Interviewer: The target is coproporphyrinogen III oxidase from Paenibacillaceae.

Target sequence: MPYHEFIVGDERAPLENVTWDKNVSIDDDFIVYINDSLAWIKSKGPSDAFHGFGLDLYGYTIIRDKESLNTFKNIISSWKELFLNAPPEFIITGNYGWEAGSDEGHYEKISVTRNELTASLSKLIEVIDTALETNQCVIHFGI

Starting minibinder sequence: SLRARKLARARATIARDFAGNTFVIDPRATHYLVAVRDPSGRVTLYRAFWTEDDRIYIRYAAR

Modelled complex:
Amino acid sequence: MPYHEFIVGDERAPLENVTWDKNVSIDDDFIVYINDSLAWIKSKGPSDAFHGFGLDLYGYTIIRDKESLNTFKNIISSWKELFLNAPPEFIITGNYGWEAGSDEGHYEKISVTRNELTASLSKLIEVIDTALETNQCVIHFGI
Amino acid sequence: SLRARKLARARATIARDFAGNTFVIDPRATHYLVAVRDPSGRVTLYRAFWTEDDRIYIRYAAR
């Protein structure tokens, strides 16, 4: 199951020195589901095609500026509030996929447990708040 | 090795699905990341997975 990881860190420290005691993992299916809204966050990533906004989904991302961290927090908080309106169990529609060689495909249907999702989003908000409070960054690791 | 043979088999399996394009497969922890370049030079990213039935499932990676 692919997932993205978010931690508090210092962008100038070597990655091997990053503190792992404040982290959260978010399923890739959910990151993809909200990804258009994440593109509004100014950020930094290593890929040549990365253009300074959103997540570098297959690399890593650094969100440093206080404005960017607050935007990230507001976006995640808004998604959390939206999902509080969902049933305890619900379906989101994922990306189109197919079995190799088949002429049939479908959009993935992803089962979501509301309380697990909102707990993960709360933990991500805590990571963002910790970065803000300690004058550090949020560091994202892609898939 | 088994991993190399599985990768070679995966490439052969999806070659038909991406005929007319060039593509690169990047093995990851739980999947393959597949970059596909069409004749115009546009690149599309996919993920590919071995199913429990020893088949390959392909989906758009981010779009």

Designer: All structures and binding effects here come from computation, not measurement.

Interviewer: The first candidate changes the binder from I to V at position 56, in strand 4. I56 rests against target A100, and their backbones share a hydrogen bond. What happens?

Designer: Predicted affinity falls sharply, so the starting design remains our reference. No reliable bound structure emerges, but valine may be too short to pack well here.

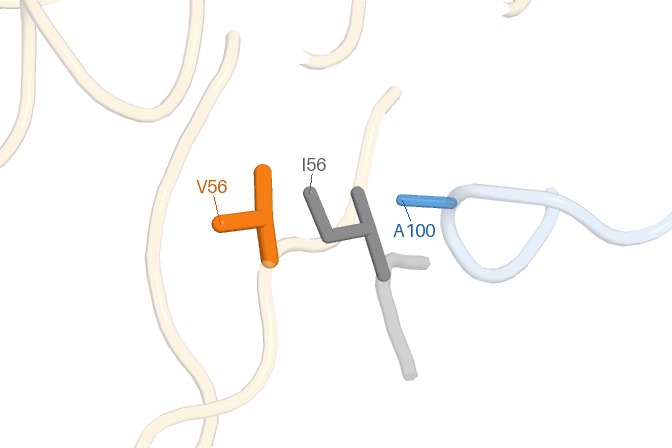
I to V at position 56 beside target A100, with the old side chain gray, the new one orange and the target blue. Each close-up shows one of several predicted models, with close polar atoms joined by dashes; the text counts only contacts that most of the models share.

Interviewer: What about I to Q at position 58? On the same strand, I58 pairs with the backbone of target W98 and packs against W98 and A100.

Designer: That is predicted to weaken binding greatly. The binder's placement becomes uncertain, possibly because a polar amide suits this hydrophobic patch poorly.

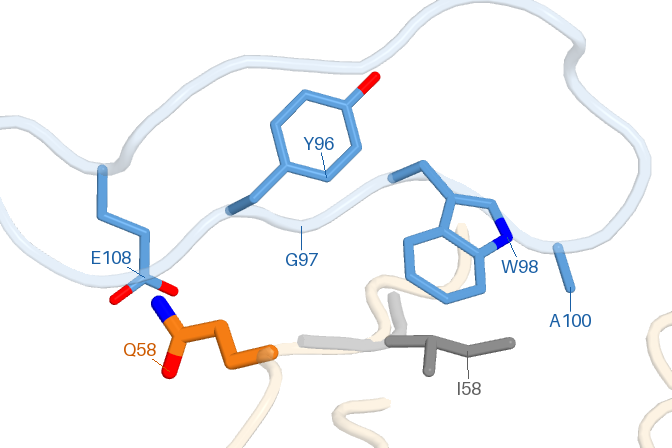
I to Q at position 58, near target W98 and A100.

Interviewer: And T to M at position 30, a loop residue that only grazes target P2?

Designer: Predicted binding is much reduced, with no dependable model of the complex. So faint an original contact doesn't explain the loss.

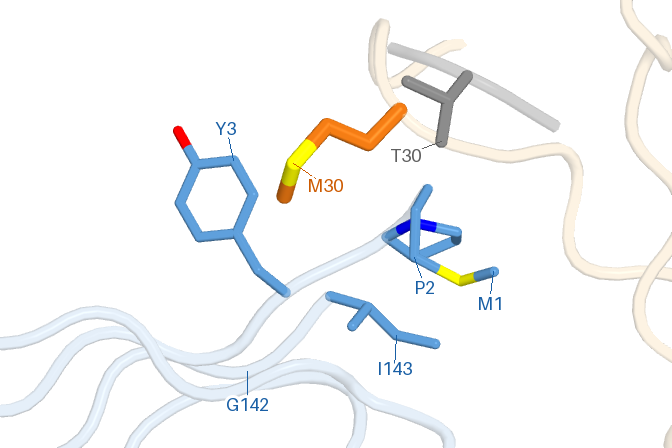
T to M at position 30, near target P2 and I143.

Interviewer: Next come L to V at position 33 and R to F at position 47. In strand 2, L33 touches target Y58; in strand 3, R47 forms a salt bridge with target D28 and touches I143.

Designer: Together they are expected to hurt badly, and the binding arrangement is unresolved. Shortening the leucine or removing the charge could be responsible, but this candidate cannot separate them.

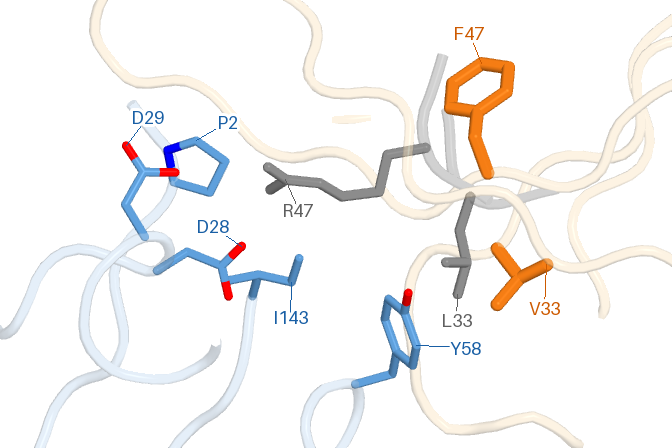
L to V at position 33 and R to F at position 47, near target D28, Y58 and I143.

Interviewer: How about Y to P at position 60 with A to R at position 62? Y60, in strand 4, packs against target N95 and Y96 and hydrogen-bonds to both through its backbone. Loop residue A62 brushes target L57, Y58 and N95.

Designer: Predicted affinity is far lower, and no convincing complex appears. Proline lacks the amide hydrogen used in strand pairing, a plausible cause, though the bulky arginine may contribute.

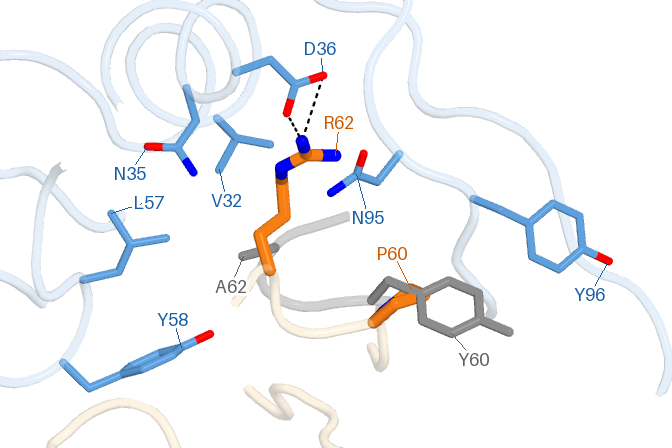
Y to P at position 60 and A to R at position 62, near target Y58, N95 and Y96.

Interviewer: What does H to F at position 31 do? This loop histidine lies against target I143.

Designer: It is predicted to strengthen binding greatly, and this candidate becomes the reference. F31 touches both Y58 and I143 on the target, suggesting that a nonpolar ring fits that patch better. Elsewhere, binder Y60 gains packing with target W98, and binder A61 gains a backbone hydrogen bond to target N95.

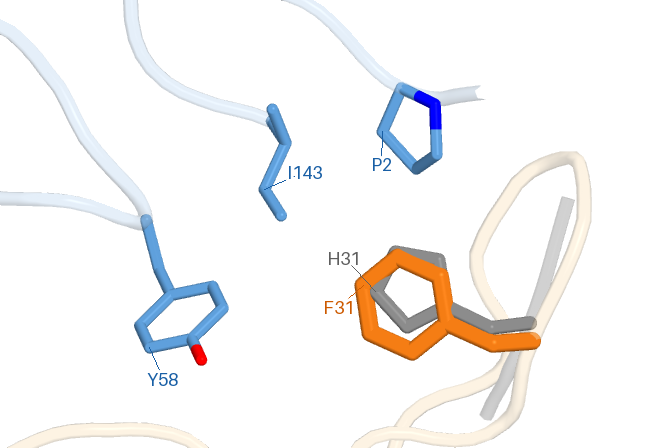
H to F at position 31, near target P2, Y58 and I143.

Interviewer: With F31 in place, consider D to L at position 17, in helix 1. D17 hydrogen-bonds to target W98 and the backbone of G101, and touches A100.

Designer: Predicted affinity drops steeply. The new contacts are uncertain, but leucine's side chain cannot make those hydrogen bonds, which probably anchor the helix.

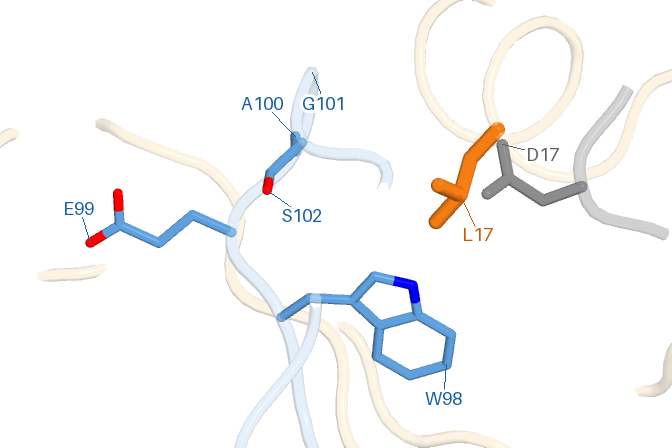
D to L at position 17, near target W98, A100 and G101.

Interviewer: Another candidate combines I to L at position 56 with R to Q at position 63. I56 has its packing and backbone bond with target A100, while the terminal R63 hardly reaches target N35.

Designer: Predicted binding is improved, and both replacements join the reference. L56 keeps the backbone bond but loses the packing, and Q63 skims target N35 and L57. Binder Y57 gains a hydrogen bond to target H106, while binder R47 loses its contacts with target Y58, and binder Y60 its packing on target W98. These mixed shifts don't clearly explain the gain, and neither replacement can take sole credit.

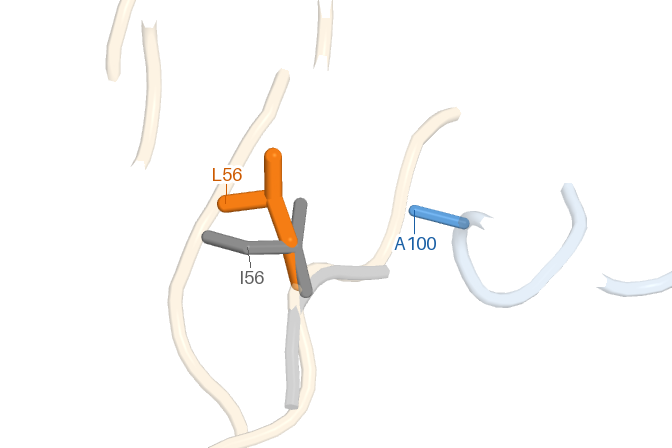
I to L at position 56, beside target A100.

Interviewer: Then T to I at position 51 with L to R at position 56? T51, in strand 3, has no lasting target contact, and L56 pairs with the backbone of target A100.

Designer: This combination is expected to hurt severely, leaving no trustworthy bound model. A charge at 56 might disturb the pairing strand, or I51 might affect the binder's fold.

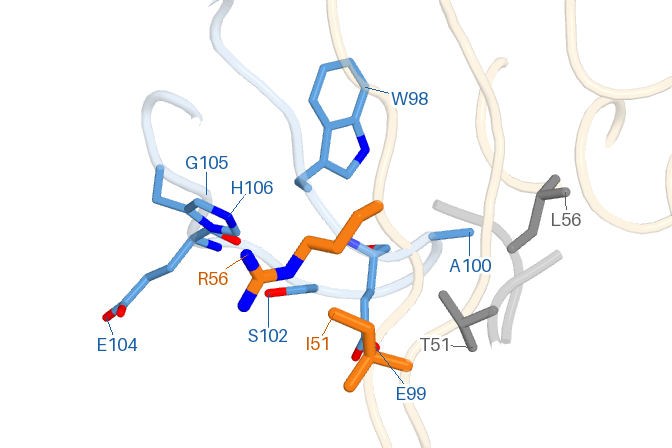
T to I at position 51 and L to R at position 56, with target W98, E99 and A100.

Interviewer: What of F to K at position 18, a loop residue that leans on target W98?

Designer: Predicted affinity is much lower. The binder cannot be placed reliably, but a flexible, charged lysine is probably a poor substitute for a ring covering the tryptophan.

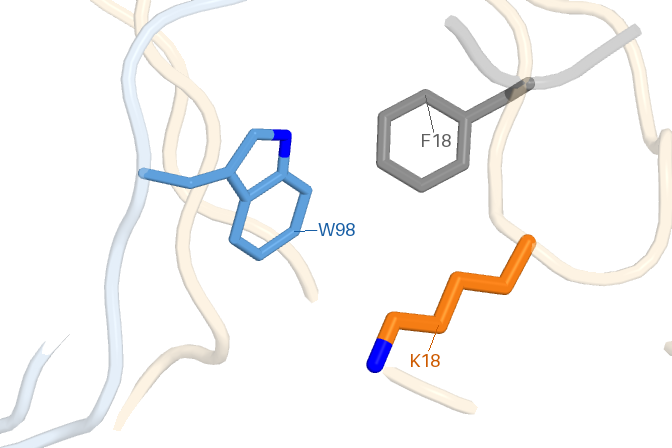
F to K at position 18, beside target W98.

Interviewer: And R to N at position 59? This strand 4 arginine forms salt bridges with target D29 and E108.

Designer: Predicted binding is essentially unchanged, and the reference keeps R59. N59 hydrogen-bonds to target E108, so a neutral polar contact seems sufficient.

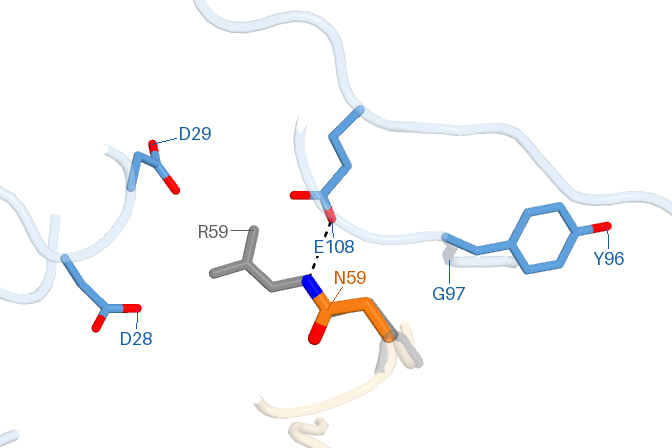
R to N at position 59, near target D29 and E108.

Interviewer: Take Y to W at position 46 with Y to H at position 60. Y46, in strand 3, touches target W98, and Y60 has its packing and backbone bonds with target N95 and Y96.

Designer: The pair is predicted to weaken binding, so neither is kept. W46 still meets target W98, while H60 keeps the backbone bonds but loses the packing. That loss may be the cause, although the larger ring at 46 could also matter.

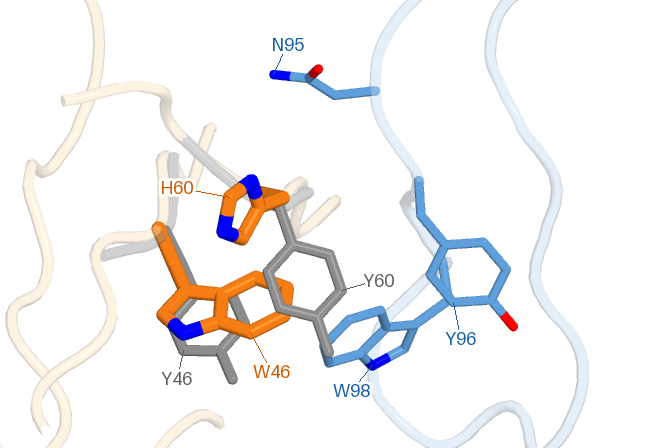
Y to W at position 46 and Y to H at position 60, near target N95, Y96 and W98.

Interviewer: What about L to H at position 56 alone, where the backbone pairs with target A100?

Designer: Predicted affinity falls a long way, with no clear bound arrangement. Considering valine and arginine too, this position seems to prefer a larger aliphatic side chain, perhaps to support the strand.

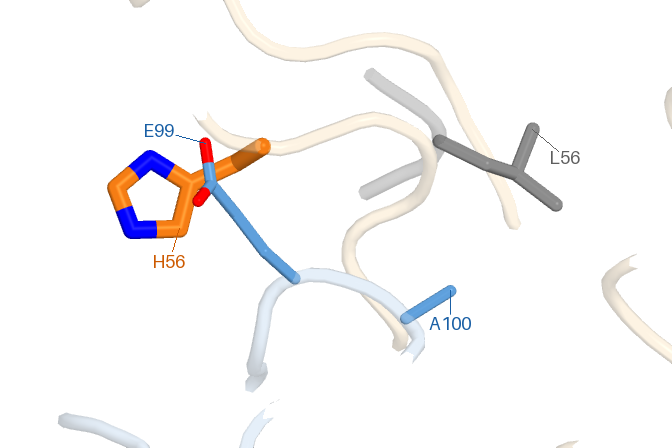
L to H at position 56, near target E99 and A100.

Interviewer: How does R to H at position 47 fare? In the reference, R47 forms a salt bridge with target D28.

Designer: Predicted affinity rises, making this the new reference. H47 gives up the salt bridge but packs against target Y58 and hydrogen-bonds to it, which may suit a compact polar ring. Binder Y60 regains target W98, while binder Y57 loses its hydrogen bond to target H106.

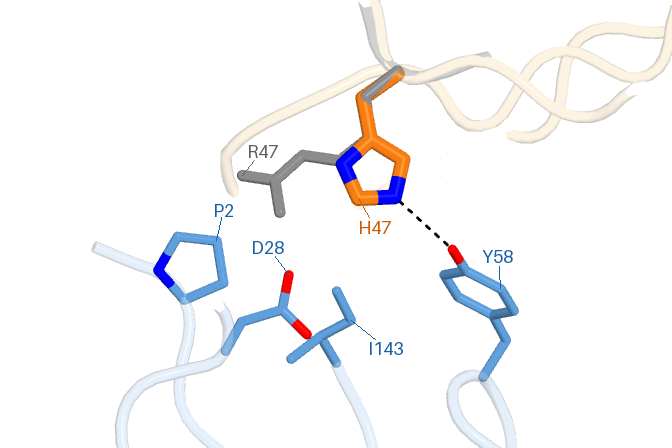
R to H at position 47, near target D28, Y58 and I143.

Interviewer: From there, what about H to F at position 47, replacing the ring that touches and hydrogen-bonds to target Y58?

Designer: Predicted binding is greatly reduced, and the complex is poorly defined. Phenylalanine offers neither histidine's hydrogen bond nor arginine's salt bridge, so the site probably needs a polar group. That also fits the earlier candidate containing F47.

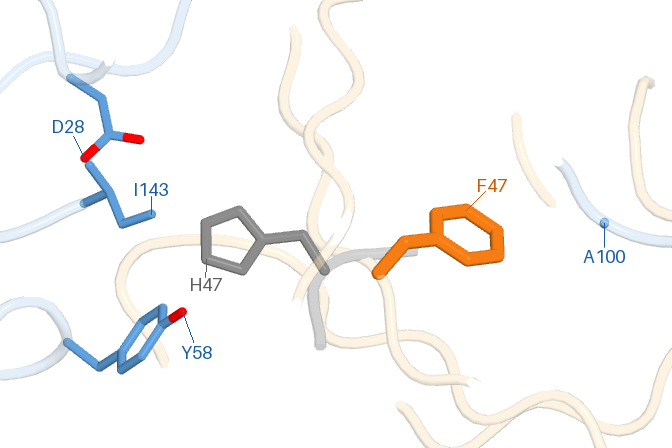
H to F at position 47, near target D28, Y58 and I143.

Interviewer: And I to S at position 58? I58 still pairs with the backbone of target W98 and nestles against W98 and A100.

Designer: It is expected to hurt a great deal, and no bound position is well supported. As with glutamine, losing hydrophobic packing is the likely reason.

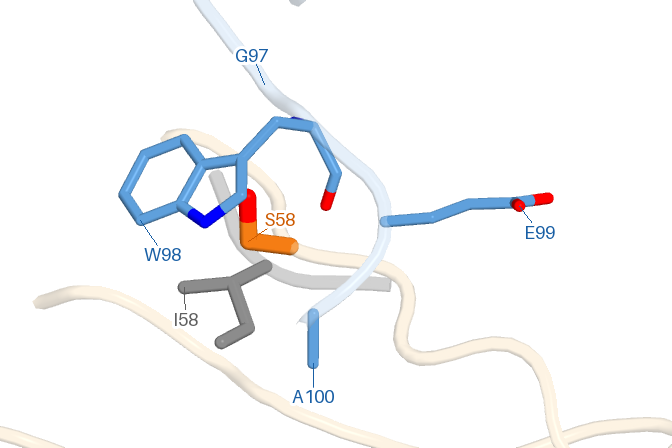
I to S at position 58, near target W98 and A100.

Interviewer: Which design comes out best overall?

Designer: The one carrying H to F at position 31, R to H at position 47, I to L at position 56 and R to Q at position 63. Its predicted affinity is far higher than the starting design's, and its interface is modelled with confidence.

Its sequence is: SLRARKLARARATIARDFAGNTFVIDPRATFYLVAVRDPSGRVTLYHAFWTEDDRLYIRYAAQ

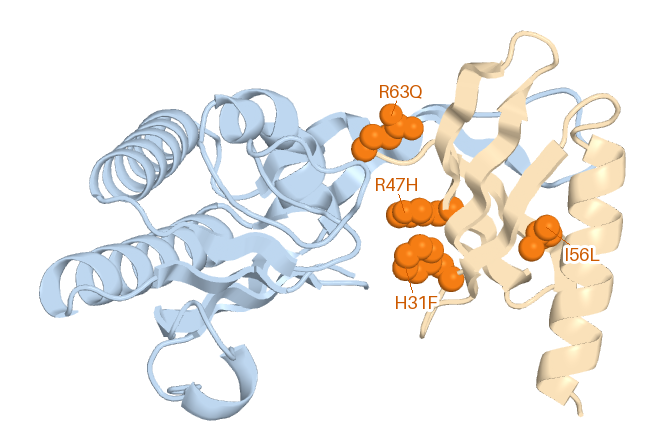
The whole final complex, with the target pale blue, the binder pale orange and side chains that differ from the start as orange spheres.

Interviewer: What does this target want from a binder?

Designer: The predictions favor a binder strand whose positions 56, 58 and 60 pair with the backbones of target A100, W98 and Y96. They prefer leucine or isoleucine at 56, isoleucine at 58 and probably tyrosine at 60, which changes only alongside other replacements. Around target W98, they favor the binder's hydrogen-bonding D17 and aromatic F18. Near target Y58 and I143, they favor a nonpolar ring at binder position 31 and a small polar ring at 47. Binder position 59 accepts arginine or asparagine.

On the binder, the predictions argue against valine or histidine at 56, polar residues at 58, leucine at 17, lysine at 18, methionine at 30 and phenylalanine at 47. With less certainty, since each comes with another replacement, they also disfavor arginine at 56 and proline at 60.